A tryptophan, its broad ring offered from a β-strand, is the most distinctive residue of this site on an SsgA family sporulation/cell division regulator from Nocardioides. The binder is a 93-residue miniprotein. All structures and effects described here are computed predictions, and real binding may differ.

Target sequence: MLNDGESRSTSQQIDHQISQDIVLRCVDADGRTMALTTTFGYAPSDPFAVTATFRTAWREVVWTFARELLSQGQNEPAGDGDVHIWPCLDAEGRAIVIIELASPDGELLVQAPARDVSAFLGRTHALVPNGTESAHIDVDDLIDQLLAI

Starting binder: SKRYLFEYKTKLPEGAKLEKKEYKNAKASLKDDILTVTVKFEDDDSLLVLIKAKSKGKKYALPINIENGKVKAKLIGDDQEISGEESSQKELN

Co-folded model of the target and the binder:
Amino acid sequence: MLNDGESRSTSQQIDHQISQDIVLRCVDADGRTMALTTTFGYAPSDPFAVTATFRTAWREVVWTFARELLSQGQNEPAGDGDVHIWPCLDAEGRAIVIIELASPDGELLVQAPARDVSAFLGRTHALVPNGTESAHIDVDDLIDQLLAI
Amino acid sequence: SKRYLFEYKTKLPEGAKLEKKEYKNAKASLKDDILTVTVKFEDDDSLLVLIKAKSKGKKYALPINIENGKVKAKLIGDDQEISGEESSQKELN
């Protein structure tokens, strides 16, 4: 067995074990909504985070934010820095989650079907239950990075 | 295509302040803790207008979803004291 499993897992830390394609509705500067292909991702190697990968015609944009923030935002307004999440209803009365992502270069505002968000989070919690995330953190590697070893 | 005016009113907790008052398709005002929002749209519009407010560290959001001539607006806040939301929609000329 390799003693350098941590170095191999560094490249695997960008490979998500859970990946779920979700069609969101993106909101433009005029307030108009349009479909946006998105993939939500989760990996035990980064156990507190989820990713959203937004694909446009010419590039991908990746956002990383707290899993707990997405979970809280399903039921009540939740925000931390550049990410704000709210439960909502669409014009047809269907449950959705609004996700607002802010950066120096602009703001992205999207609507996700609440069922798809709940299904994704359920899969992540089945893999790494709430409260067990710390078991996936390599403390010795973190200390080495801080000491520049 | 037909044009509409949607109007929404509710009372917010004392001391609430809007984060923004004007939007491309909407106007929001807050006077005597009464939030009033108006939105103009057409029957083929697909819009989300998101009005945000704060009071004493608590956050409130009013998403106004518009699709196929239908409007859904429901204020969401950190607490449960918001009630008495009133809204109407009328066709313009």
């Amino acid at each position: 067995m390799l003693n350098d499993g941590e170095s191999r897992s560094t490249s695997q830390q960008i490979d998500h074990q859970i990946s779920q394609d979700i069609v969101l509705r993106c909101v433009d500067a005029d307030g108009r909504t349009m479909a946006l292909t998105t993939t939500f991702g989760y990996a035990p190697s980064d156990p507190f985070a989820v990713t959203a990968t937004f694909r446009t015609a010419w590039r991908e944009v990746v956002w990383t934010f707290a899993r707990e923030l997405l979970s809280q935002g399903q039921n009540e307004p939740a925000g931390d820095g550049d990410v704000h999440i709210w439960p909502c209803l669409d014009a047809e009365g269907r449950a959705i989650v609004i996700i607002e992502l802010a950066s120096p270069d602009g703001e992205l505002l999207v609507q996700a079907p609440a069922r798809d968000v709940s299904a994704f989070l359920g899969r992540t919690h089945a893999l790494v239950p709430n409260g067990t995330e710390s078991a996936h953190i390599d403390v010795d590697d973190l200390i080495d990075q801080l000491l520049a070893i | 295509s037909k044009r509409y005016l949607f109007e929404y009113k509710t009372k917010l907790p004392e001391g609430a302040k809007l984060e923004k008052k004007e939007y491309k398709n909407a106007k929001a005002s807050l006077k005597d803790d009464i939030l009033t929002v108006t939105v103009k749209f057409e029957d083929d519009d697909s819009l989300l207008v998101l009005i945000k407010a704060k009071s004493k560290g608590k956050k409130y959001a009013l998403p106004i979803n518009i699709e196929n001539g239908k409007v859904k607006a429901k204020l969401i806040g950190d607490d449960q004291e918001i009630s008495g939301e009133e809204s109407s929609q009328k066709e313009l000329n």

Each mutant is made from the reference, the best binder so far, and its mutations are kept only if it becomes the new reference.

Binder Leu48 rests against target Val27, Ile98, Leu109 and Gln111 and pairs backbones with Gly31, while binder Gly77 grazes target Pro77. How do Leu48Gln and Gly77Trp alter recognition of the target?

Result: Predicted recognition worsens greatly, with no reliable bound arrangement. Polar glutamine probably suits this greasy patch poorly, though the tryptophan may share the blame.

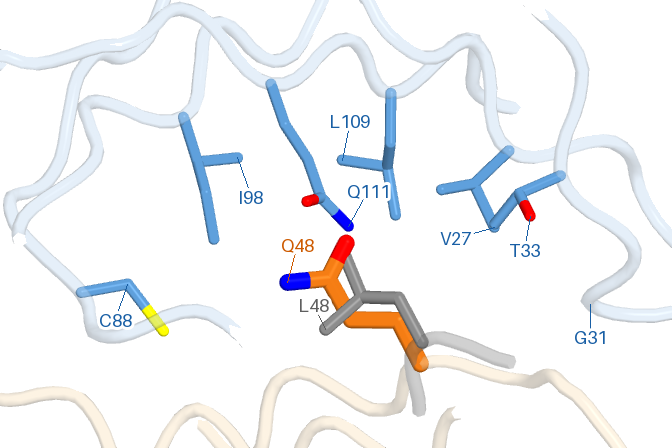
Leu48Gln, old side chain gray and new orange, with target residues including Val27, Ile98 and Leu109 in blue. In every panel, a dashed line is a polar contact in that particular model; the text counts only contacts that most of the models share.

Binder Ser46 hydrogen-bonds to target Arg25 and Thr33, and binder Leu50 lies against target Trp86 and Leu109. What is the binding outcome of Ser46Leu with Leu50Ile?

Result: Severely impaired binding is predicted, and no convincing complex forms. Losing serine's hydroxyl or moving the branch point at position 50 could each be responsible.

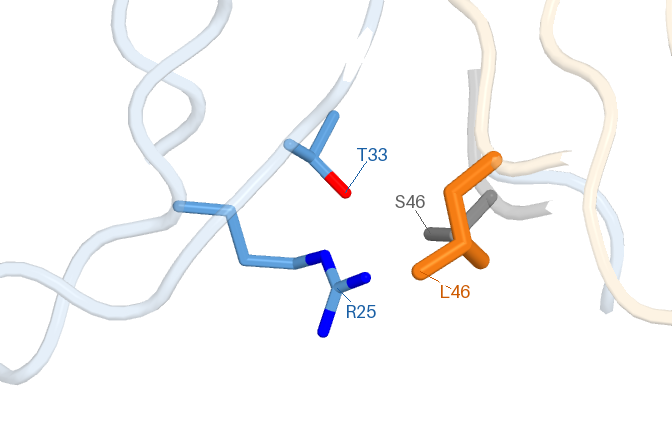
Ser46Leu beside target Arg25 and Thr33.

Binder Leu47 leans on target Gly31 and Arg32. What effect does Leu47Tyr have on binding?

Result: Unfavourable, as modelled binding suffers. Tyrosine keeps both contacts, while binder Ile76 leaves target Cys88. The local contacts do not explain the decline.

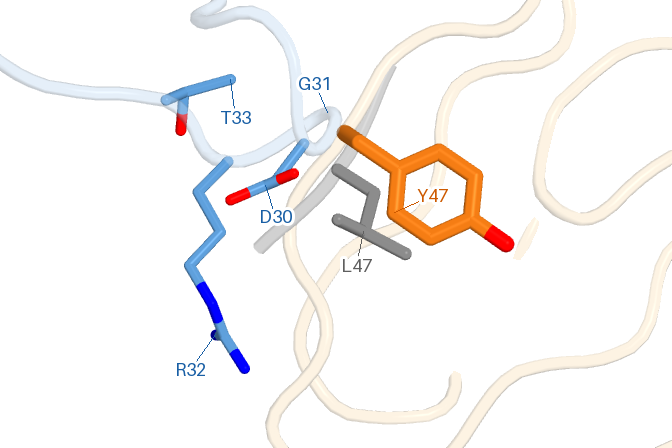
Leu47Tyr beside target Gly31 and Arg32.

Binder Glu67 only brushes target Arg25 and Ala91. How does Glu67Trp alter recognition?

Result: Recognition is predicted to worsen. Tryptophan meets target Glu92 and binder Lys70 reaches target Ala91, but binder Ile76 loses target Cys88. Extra bulk at this rim apparently brings little benefit.

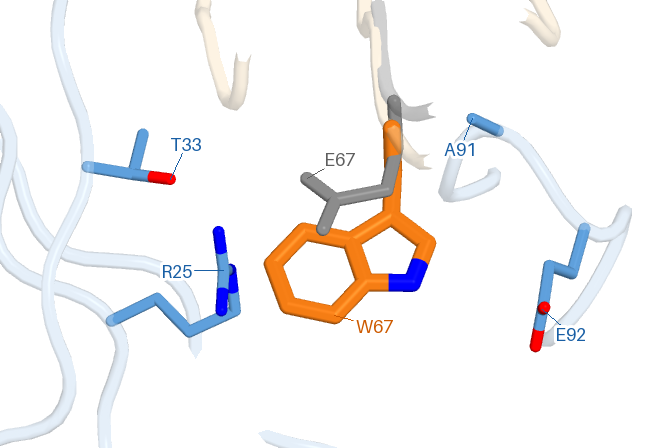
Glu67Trp with target Arg25, Ala91 and Glu92.

Binder Asn65 hydrogen-bonds to the target's Leu89 backbone and Gln111 and touches Asp90 and Ala91. Binder Lys72 lies along target Leu89 to Ala91. What is the binding outcome of Asn65Tyr with Lys72Val?

Result: Greatly impaired binding is expected, without a dependable docking position. Tyrosine may crowd the target loop, or valine may be too short to cover it.

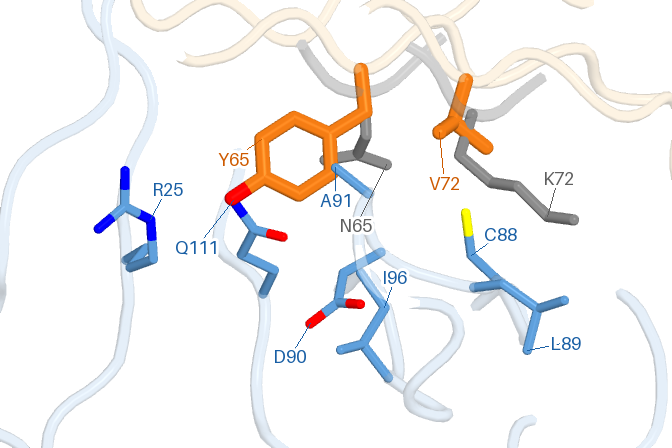
Asn65Tyr and Lys72Val near target Leu89, Asp90 and Ala91.

Binder Lys52 touches target Trp86 and forms a salt bridge with Glu100. What effect does Lys52Tyr have?

Result: Unfavourable, with weaker predicted binding. Tyrosine still touches Trp86 but offers Glu100 only a hydrogen bond, and binder Asn25 loses its bond to target Asp30. The positive charge probably matters opposite this acid.

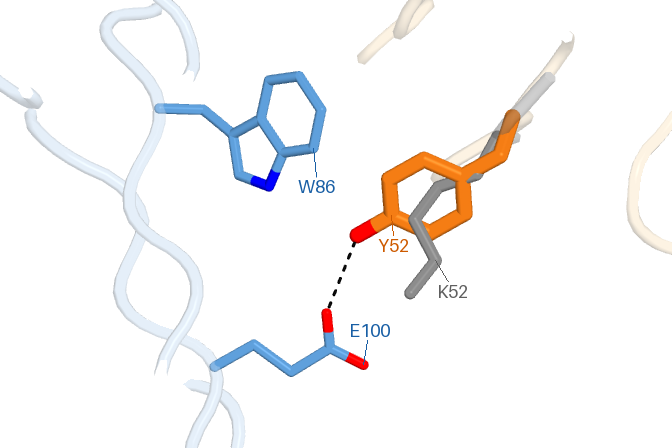
Lys52Tyr with target Trp86 and Glu100.

Binder Asn65 and Lys72 both contact target Leu89 to Ala91. How do Asn65Gln and Lys72Tyr alter recognition?

Result: Modelled recognition worsens. Glutamine keeps the bond to target Gln111 but loses that to Leu89, and tyrosine shifts onto target Cys88 and Leu89. Binder Ile76 trades target Cys88 for Trp86, and binder Asn68 bonds to target Glu92. Either mutation could be disturbing the fit.

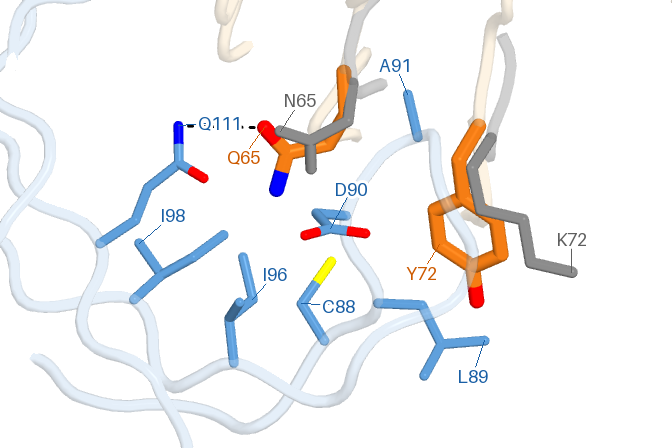
Asn65Gln and Lys72Tyr with target Cys88, Leu89 and Gln111.

Binder Val49, on strand 4, has no lasting target contact. What is the binding outcome of Val49Ile?

Result: Improved binding is predicted, and this mutant becomes the reference. Isoleucine skims target Asp30 and Gly31, and binder Tyr23 settles onto both. Binder Asn25 loses its Asp30 bond, and binder Leu48 its contact with target Gln111. The added carbon may help indirectly by positioning Tyr23.

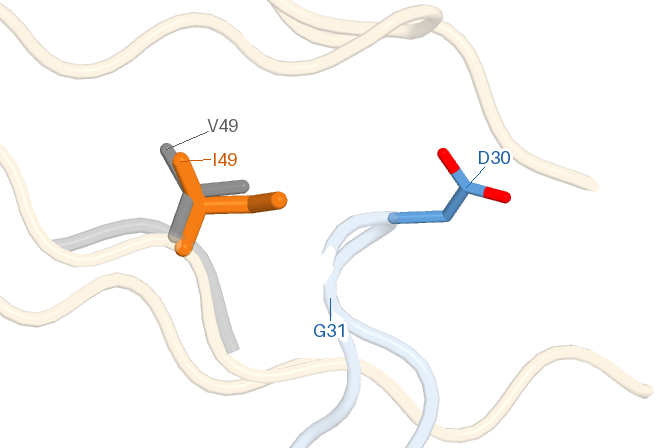
Val49Ile near target Asp30 and Gly31.

With Ile49 in place, binder Leu47 still meets target Gly31 and Arg32. What effect does Leu47Tyr have here?

Result: Unfavourable, as computed binding declines. Tyrosine adds a hydrogen bond to Arg32 and binder Asn25 regains target Asp30, but binder Tyr23 loses its contacts. The ring may unsettle nearby packing.

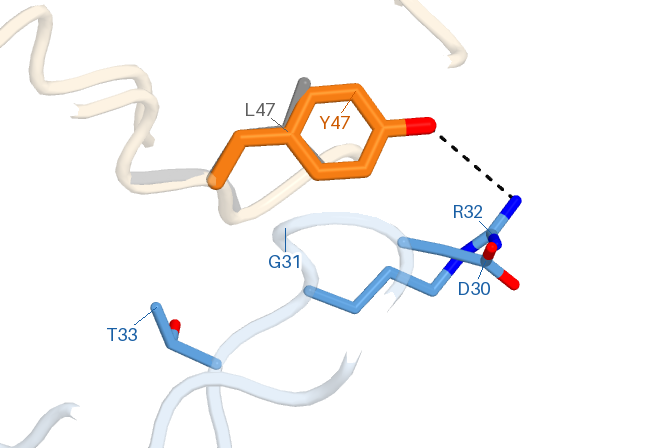
Leu47Tyr with target Asp30, Gly31 and Arg32.

Binder Lys59, on strand 5, hydrogen-bonds to target His84. How does Lys59Arg alter recognition?

Result: Predicted recognition improves, making this the reference. Arginine bonds to the backbone of target Gly79 instead. Its longer reach and multiple donors plausibly suit this polar spot.

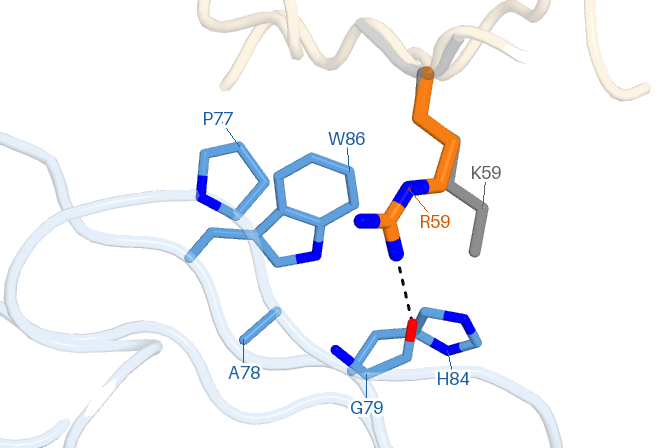
Lys59Arg with target Gly79 and His84.

In the binder's loops, Asn25 lightly touches target Asp30, and Asp78 grazes target Pro77. What is the binding outcome of Asn25Arg with Asp78Tyr?

Result: Impaired binding is expected. Tyrosine rests on Pro77, but arginine sits near target Arg32. Binder Tyr23 disengages, and binder Leu48 loses target Ile98. Charge repulsion is a plausible cause, though neither mutation is tested alone.

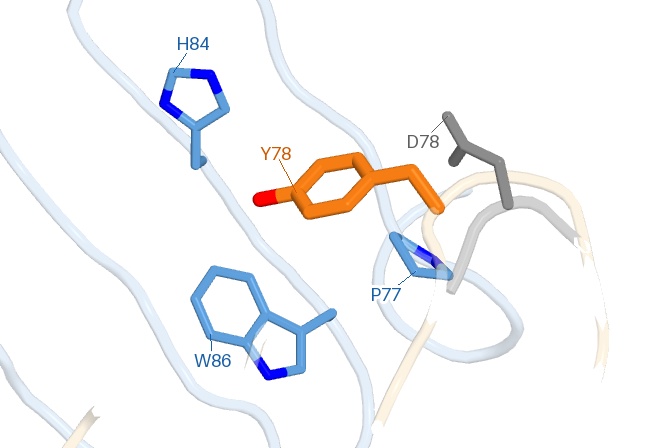
Asp78Tyr with target Pro77, His84 and Trp86.

Binder Asn65 bonds to the target's Leu89 backbone and touches Asp90 and Ala91. What effect does Asn65Val have?

Result: Neutral, with predicted binding about the same, so the reference stays. Valine keeps only Asp90, and binder Tyr23 loses its contacts. In possible compensation, binder Asn25 bonds to target Asp30 and binder Asp45 forms a salt bridge with target Arg32.

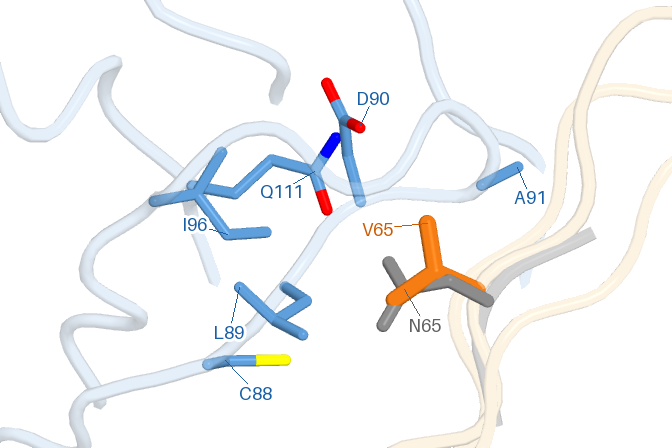
Asn65Val with target Leu89, Asp90 and Ala91.

Binder Ile49 skims target Asp30 and Gly31, while binder Ala61 sits against target Trp86. How do Ile49Met and Ala61Glu alter recognition?

Result: Modelled recognition worsens sharply, leaving no trustworthy complex. A larger, charged side chain probably fits badly against the tryptophan, but methionine may contribute.

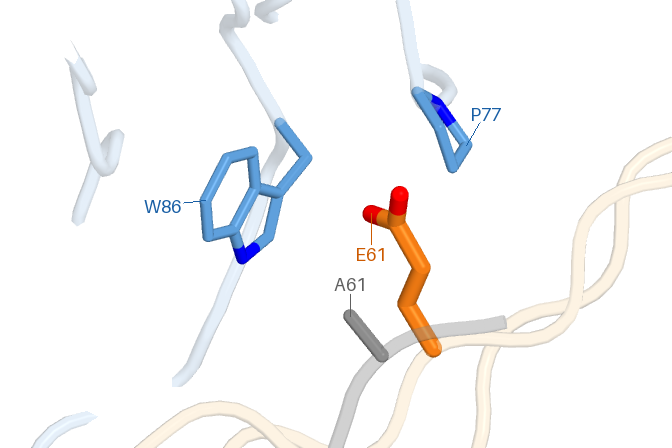
Ala61Glu with target Pro77 and Trp86.

Binder Glu14 has no consistent target contact, and binder Asp78 just reaches target Pro77. What is the binding outcome of the loop mutations Glu14Lys and Asp78Glu?

Result: Improved binding is predicted, and both enter the reference. Neither residue gains a contact, although binder Leu50 and Lys52 now press against target Glu100. The contacts do not reveal which mutation helps, or how.

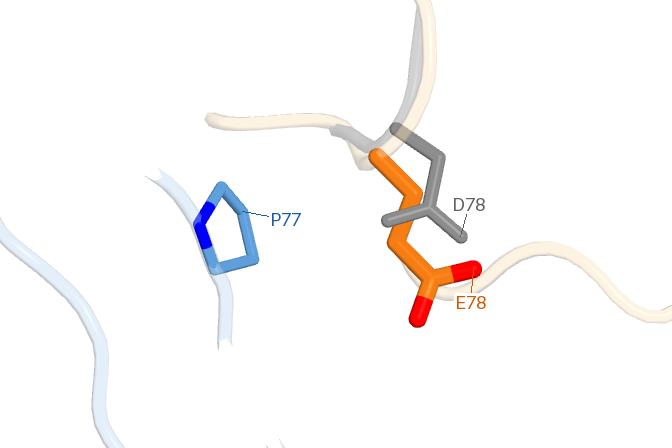
Asp78Glu beside target Pro77.

In this reference, binder Leu47 again lies on target Gly31 and Arg32. What effect does Leu47Tyr have now?

Result: Strongly unfavourable for predicted binding. Tyrosine retains both neighbours, but binder Tyr23 leaves target Asp30 and Gly31, and binder Leu50 leaves target Leu109. As before, the ring seems to cost contacts elsewhere.

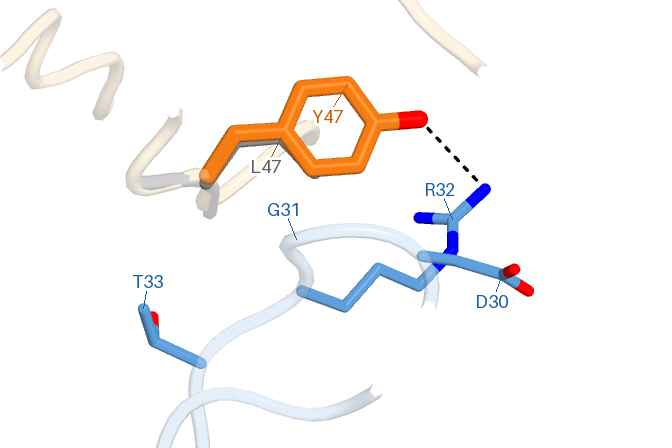
Leu47Tyr alongside target Asp30 to Thr33.

Binder Leu48 covers target Val27, Ile98, Leu109 and Gln111, its backbone bonded to Gly31. How does Leu48Tyr alter recognition?

Result: Computed recognition worsens drastically, and the binder finds no credible placement. Tyrosine, like glutamine, brings a polar group to a patch that probably prefers a compact hydrocarbon.

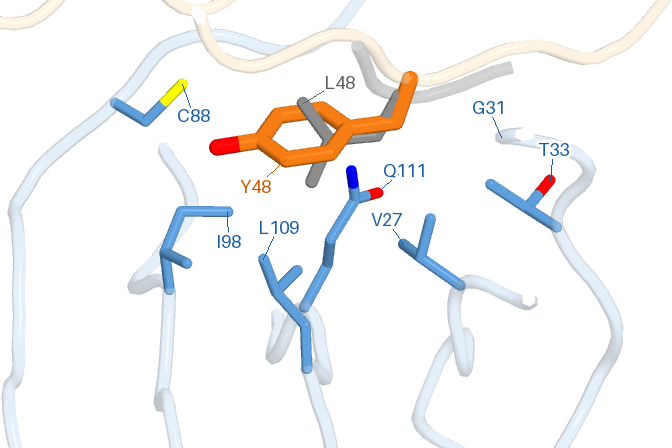
Leu48Tyr with target Val27, Ile98 and Leu109.

The best design carries Glu14Lys, Val49Ile, Lys59Arg and Asp78Glu, and is predicted to bind far better than the starting binder.

Final sequence: SKRYLFEYKTKLPKGAKLEKKEYKNAKASLKDDILTVTVKFEDDDSLLILIKAKSKGKRYALPINIENGKVKAKLIGEDQEISGEESSQKELN

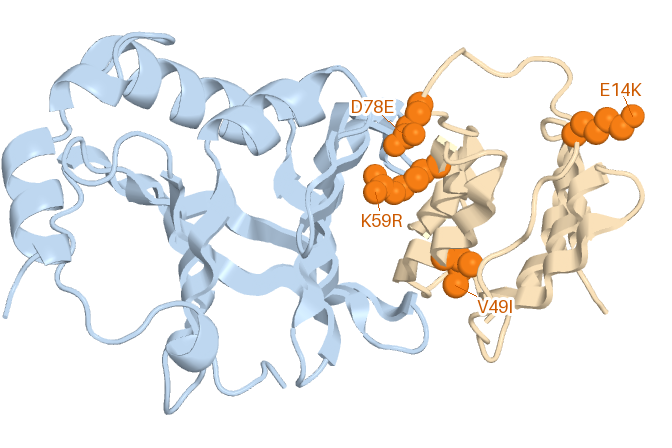
The final complex, target pale blue and binder pale orange, with side chains changed from the start as orange spheres.

What does this target want from a binder?

The predictions favour an interface built on binder strand 4, whose backbone pairs with target Gly31 and Thr33. Along it they favour a small hydrogen-bonding serine at 46, leucines at 47, 48 and 50, isoleucine at 49, and a positive charge at 52 facing target Glu100. On the next strand, arginine is preferred at 59, where it contacts target His84 in the final model, while small Ala61 lies against target Trp86 and binder Pro63 against target Cys88 and Ile98.

At the edges, binder Tyr23 and Lys24 hold target Asp30, while binder Asn65, Lys70 and Lys72 cover target Leu89 to Glu92, with valine tolerated at 65. The predictions argue against tyrosine at binder positions 47, 48 and 52 and tryptophan at 67. Less certainly, they discourage an acid against target Trp86 or a positive charge near target Arg32. At this interface, modest changes that preserve side-chain chemistry generally fare better than added aromatic bulk.